Client: The starting design is a 94-residue minibinder: MSSSSSSSKSLSNRLYLLEIYVNAFIDNGGDGNDAAAKALAKAIKIFKSLSPPVKKKFIKLLTKRFKEYAKEMEDDEEEEFKKAEKLLKELKKQ
Its target is a bacterial Restriction system protein Mrr-like N-terminal domain-containing protein, possibly just one domain of it: MAVRDVLRDWLVEALESLGGSGSVLEVSQEVWRLHQREIESAGDLLYTWQYDLRWAATVLRKTGVLADNSRGEPWTLARAGRARVE
How does the binder sit?

Consultant: Its helix 1 lies along the target's L46, Y47, W49, Q50 and R54. Helix 3 covers the target's Y47, Y51 and W55 and forms salt bridges with its D44 and D52, while helix 4 offers acidic side chains to the target's R54 and R71. Every structure here, and every gain, loss or tie, is a computational estimate rather than a measurement.

Client: What comes of changing the binder's I to L at position 26 and V to D at position 54?

Consultant: The design ranks about the same, so the start remains the parent sequence, on which changes are made. In helix 1, L26 still touches the target's Y51 and R54 but loses a backbone hydrogen bond to R71. In helix 3, D54 trades a nonpolar contact with the target's Y47 for a hydrogen bond.

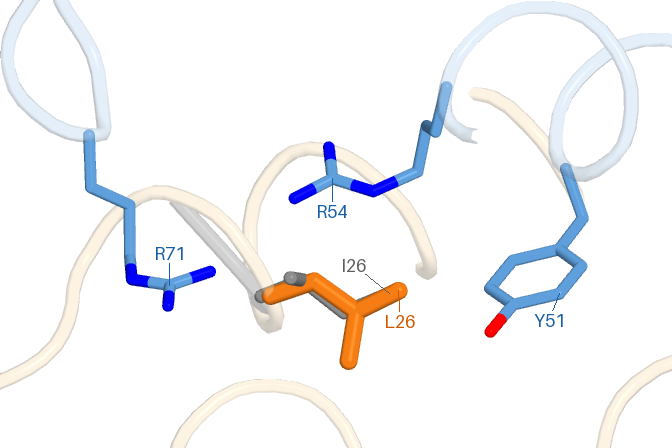
I to L at position 26, with the old side chain gray, the new one orange and the target's Y51, R54 and R71 blue. Only one of the repeated predictions is pictured each time, with dashes for its possible hydrogen bonds; only those that persist from model to model count as bonds in the text.

Client: And E to Q at position 19 with V to M at position 22?

Consultant: This is a better predicted binder and becomes the parent sequence. Both positions are in helix 1. E19 hydrogen-bonds to the target backbone at Q50, whereas Q19 does so at L46, Y47, W49 and Q50. An amide can donate hydrogen bonds to backbone carbonyls, which a charged carboxylate cannot. The longer M22 also reaches the target's Y51, where V22 has no steady contact. Either change, or both, could account for the gain.

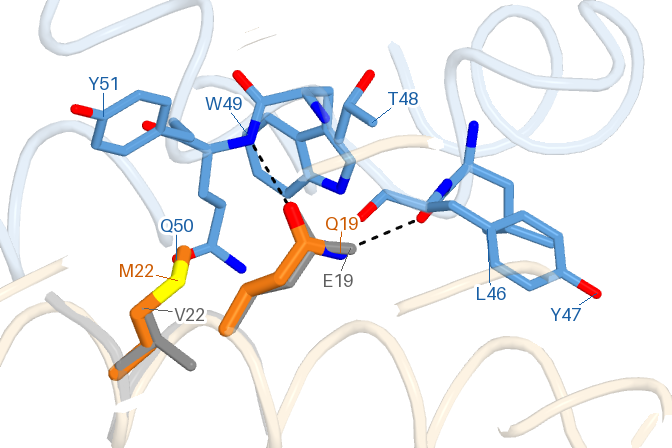
E to Q at position 19 and V to M at position 22, with the target's L46 through Y51.

Client: What about K to R at position 57?

Consultant: The ranking hardly moves, and K stays. In helix 3, either positive side chain forms a salt bridge with the target's D44 and rests against its Y47.

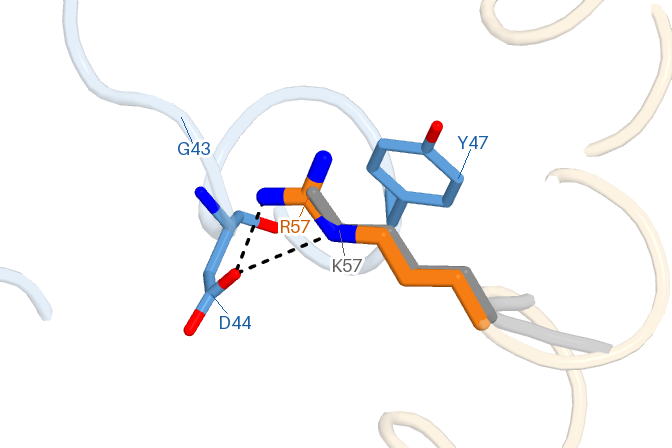
K to R at position 57, beside the target's D44 and Y47.

Client: How does E to W at position 74 fare?

Consultant: It ranks level with the parent sequence and is not kept. In this binder loop, E only grazes the target's K62, while W lies against it. That added contact apparently counts for little.

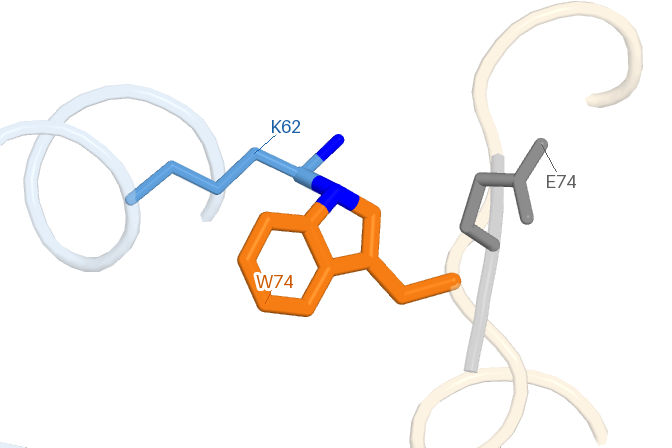
E to W at position 74, with the target's K62.

Client: Y to W at position 16, together with F to K at position 81?

Consultant: The modelled interaction gets much weaker, and both changes are dropped. In helix 1, W16 keeps the tyrosine's contacts with the target's W32, W49 and Q50. In helix 4, K81 loses the phenylalanine's faint contact with the target's Y51. Elsewhere, the binder's I20 and N23 lose hydrogen bonds to the target's Q50, and its M22 leaves Y51. The bulkier ring or the new charge may shift the fit, but their effects cannot be separated.

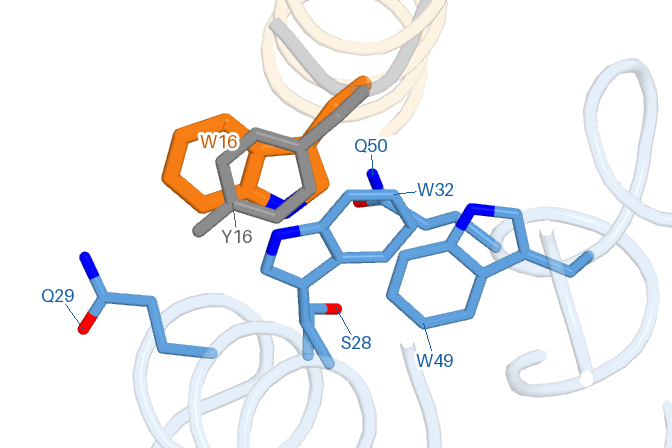
Y to W at position 16, near the target's W32, W49 and Q50.

Client: Suppose K to R at position 57 comes with E to D at position 80?

Consultant: That is roughly a tie, so the parent sequence stands. R57 preserves the lysine's contacts. In helix 4, D80 keeps the salt bridge to the target's R54 and adds one to R71, but the binder's I26 loses contact with the target's Y51 and R71. The gains and losses may cancel.

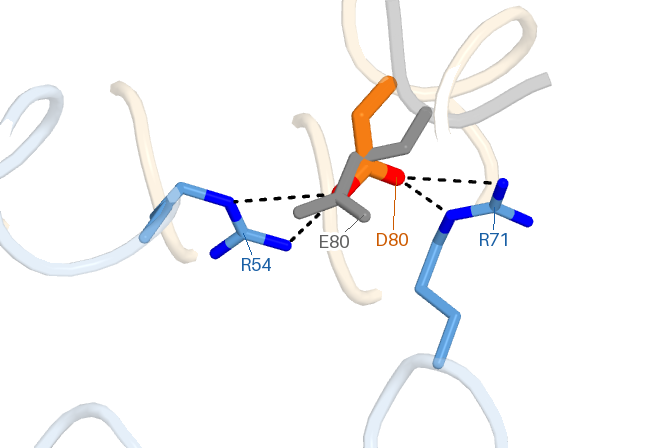
E to D at position 80, with the target's R54 and R71.

Client: What does Y to F at position 16 do?

Consultant: The modelled interaction is essentially unchanged, and Y stays. F keeps the contacts with the target's W32, W49 and Q50 and also touches Q29, which suggests that the hydroxyl is dispensable.

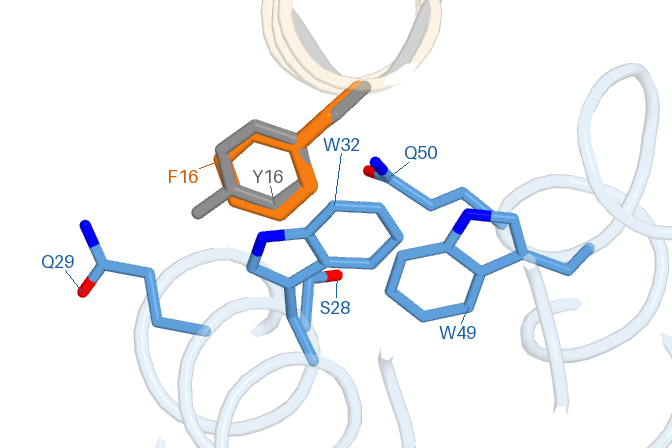
Y to F at position 16, among the target's Q29, W32, W49 and Q50.

Client: And G to I at position 29?

Consultant: The design ranks higher and is the new parent sequence. In the loop after helix 1, G29 has no steady target contact, whereas I29 hydrogen-bonds through its backbone to the target's R71. The binder's D27 gains hydrogen bonds to the target's R71 and G72, and the binder's R65 now meets the target's Y51. Since the new bond at position 29 uses the backbone, isoleucine may help by restricting a loop that glycine leaves flexible.

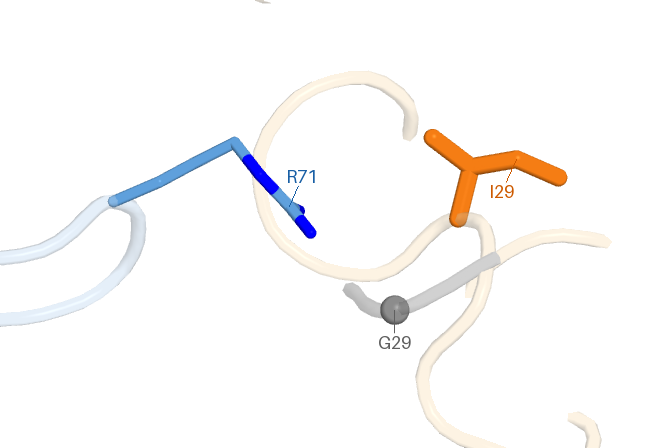
G to I at position 29, with the target's R71.

Client: What about I to L at position 26 on its own?

Consultant: It ranks lower, so I26 stays. Leucine keeps contact with the target's R54 and adds Y51, but loses the backbone bond to R71. The binder's M22 and R65 come off the target's Y51, and its D27 loses the bond to the target's G72. The earlier tie involves a different parent sequence and an accompanying change, so the cost of leucine may depend on its surroundings.

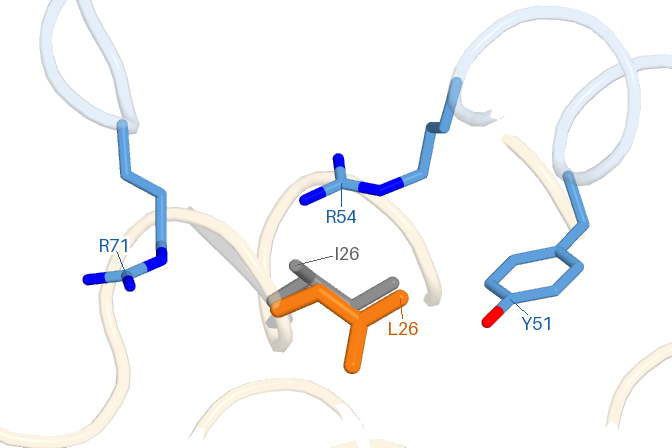
I to L at position 26, beside the target's Y51, R54 and R71.

Client: D to S at position 31, plus R to P at position 65?

Consultant: This is a far poorer predicted binder, and neither change is kept. In the binder's loop, S31 loses only a glancing contact with the target's R71. In helix 3, R65 lies against the target's T48 and Y51 and pairs with D52, while P65 merely brushes D52. Proline also tends to disrupt helices, making it the likelier cause, though this design does not isolate it.

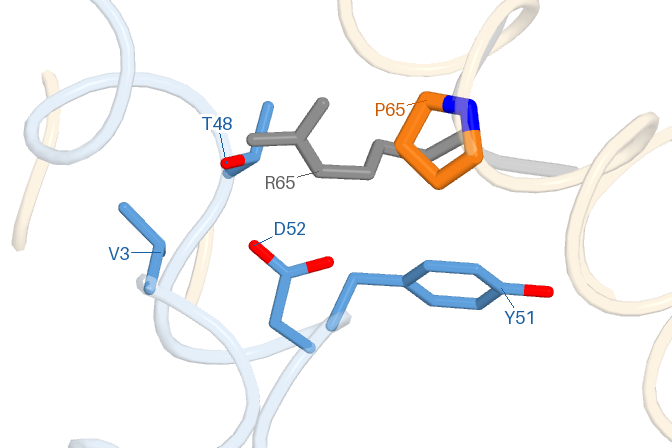
R to P at position 65, with the target's T48, Y51 and D52.

Client: How about Q to L at position 19 and L to I at position 61?

Consultant: The design ranks far lower and is set aside. L19 still touches the target's Q50, but its nonpolar side chain cannot make the glutamine's hydrogen bonds to the target backbone. In helix 3, I61 keeps the leucine's contacts with the target's D44 and Y47, although the binder's K57 loses its salt bridge to D44. The missing amide is a plausible cause, but position 61 may contribute.

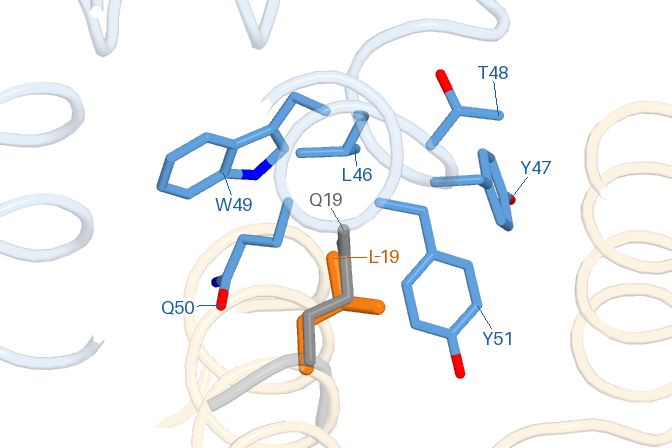
Q to L at position 19, along the target's L46 through Y51.

Client: What happens with N to G at position 23?

Consultant: The modelled interaction becomes far weaker, so N stays. From helix 1, N23 sits against the target's V24 and R54 and hydrogen-bonds to Q50 and R54. Glycine has only a backbone bond to R54, and its flexibility may also loosen the helix.

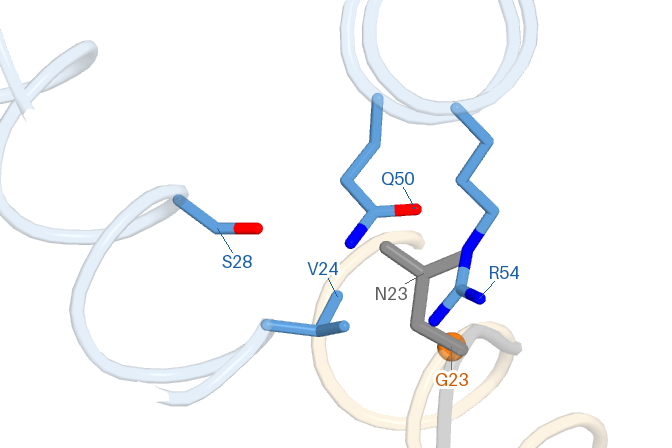
N to G at position 23, with the target's V24, Q50 and R54.

Client: And D to E at position 75?

Consultant: It makes no real difference to the ranking, and D stays. Neither residue has a steady target contact from this part of helix 4.

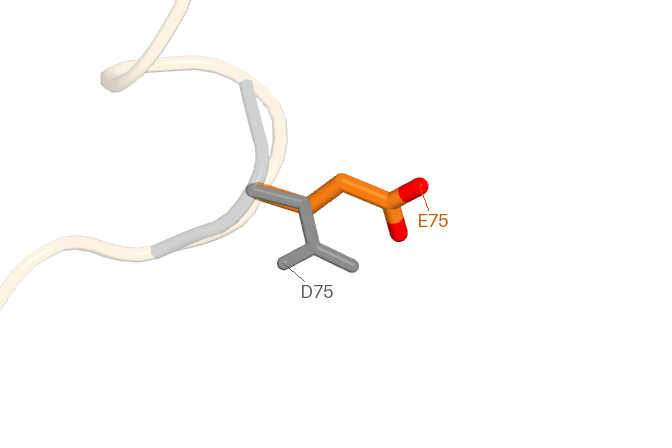
D to E at position 75, with no target residue close enough to draw.

Client: What does K to R at position 57 do in the current parent sequence?

Consultant: Again the two rank about equally, and K is retained. Arginine reproduces the lysine's contacts with the target's D44 and Y47, so either positive residue seems to serve.

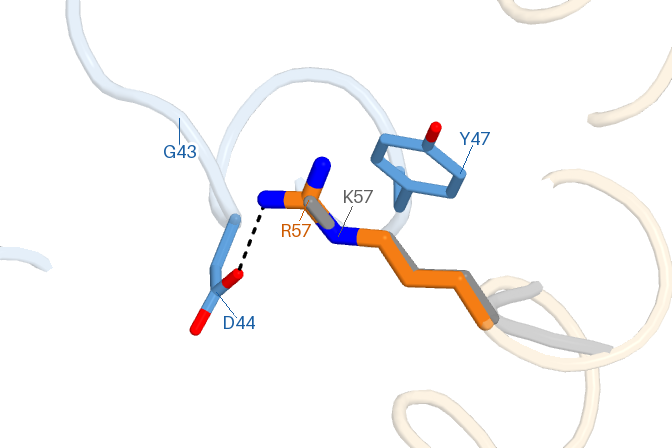
K to R at position 57, near the target's G43, D44 and Y47.

Client: L to I at position 15?

Consultant: That gives a poorer predicted binder, so L stays. Both side chains touch the target's L46 and Y47 from helix 1. With isoleucine, however, the binder's Q19, one turn away, loses its backbone partners at the target's Y47 and W49 and its contact with T48. Branching closer to the backbone may nudge that glutamine out of place.

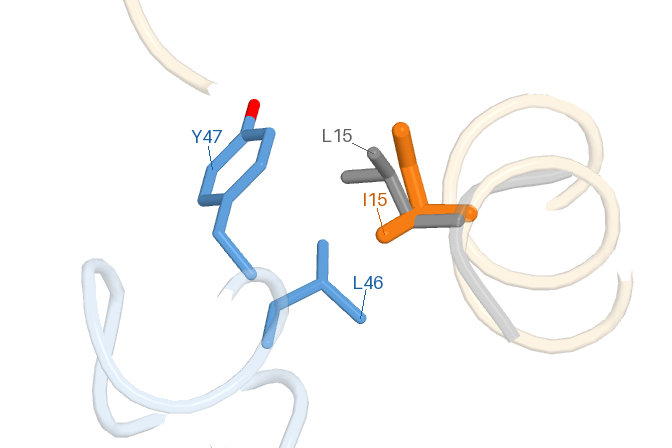
L to I at position 15, with the target's L46 and Y47.

Client: How does E to Q at position 72 compare?

Consultant: It ranks much like the parent sequence, which is kept. In helix 3, Q72 still lies against the target's W55 but lacks the backbone hydrogen bond to K62. Neither that bond nor the charge appears essential.

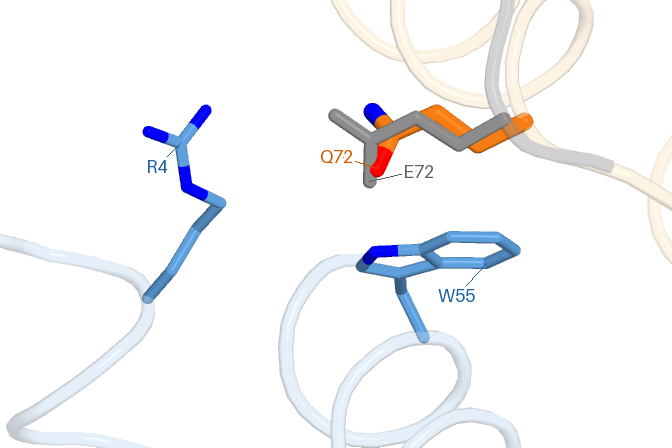
E to Q at position 72, with the target's R4 and W55.

Client: What about L to Y at position 62?

Consultant: The modelled interaction gets weaker, and L stays. In helix 3, L62 touches the target's T48 and Y51. Tyrosine keeps only Y51, and the binder's M22 loses its own contact with that ring. The larger side chain may crowd a closely fitted patch.

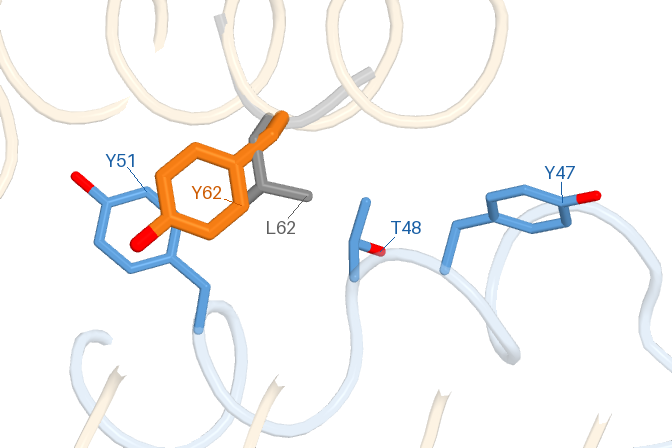
L to Y at position 62, beside the target's Y47, T48 and Y51.

Client: And F to D at position 81?

Consultant: This design ranks lower and is not carried forward. In this parent sequence, F81 nestles against the target's Y51, R54 and W55. Aspartate replaces those contacts with a hydrogen bond to Y51, probably a poor exchange in such aromatic surroundings.

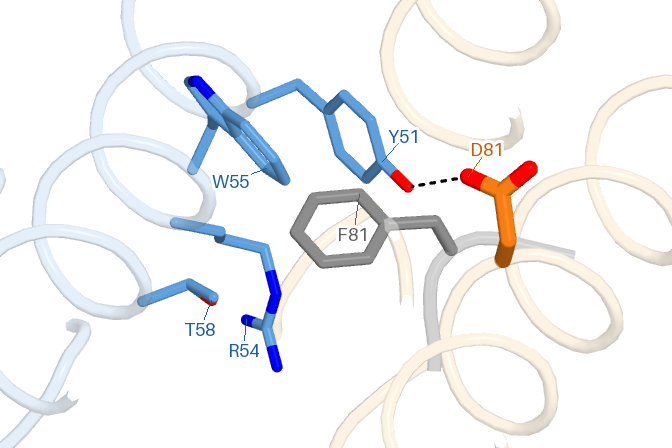
F to D at position 81, with the target's Y51, R54 and W55.

Client: Which design is best overall?

Consultant: The one carrying E to Q at position 19, V to M at position 22 and G to I at position 29. It ranks far higher than the start, and its interface is predicted with confidence. Its sequence is: MSSSSSSSKSLSNRLYLLQIYMNAFIDNIGDGNDAAAKALAKAIKIFKSLSPPVKKKFIKLLTKRFKEYAKEMEDDEEEEFKKAEKLLKELKKQ

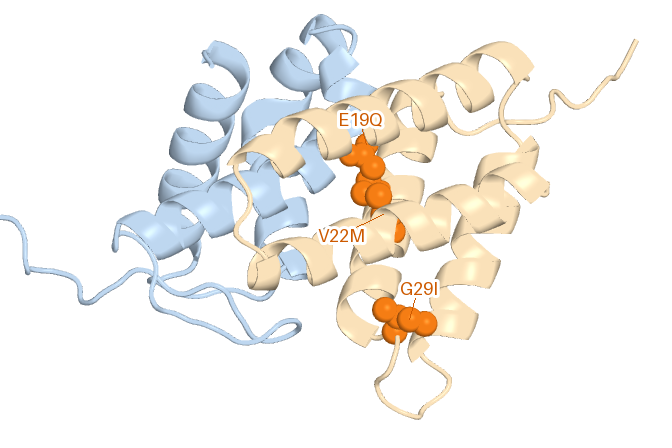
The whole final complex, with the target pale blue, the binder pale orange and the side chains that differ from the start as orange spheres.

Client: What does this target want from a binder?

Consultant: The predictions favor amides in helix 1: Q19 to bond with the target backbone between L46 and Q50, and N23 to engage the target's Q50 and R54. Beside them, they favor leucine at binder position 15 and either Y or F at 16. Around the target's Y51 and R54, they favor well-fitted nonpolar side chains, the binder's I26, L62 and F81, with M22 supported only jointly with Q19. Near the target's R71, isoleucine is preferred to glycine at binder position 29.

The favored designs also match charges, with the binder's K or R at 57 facing the target's D44, its R65 facing D52, and an acid at 80 facing R54. The predictions argue against glycine at 23, altered branching at 15 or 26, tyrosine at 62 and a charge at 81. Less certainly, because each comes with another change, they disfavor tryptophan at 16, leucine at 19 and proline at 65.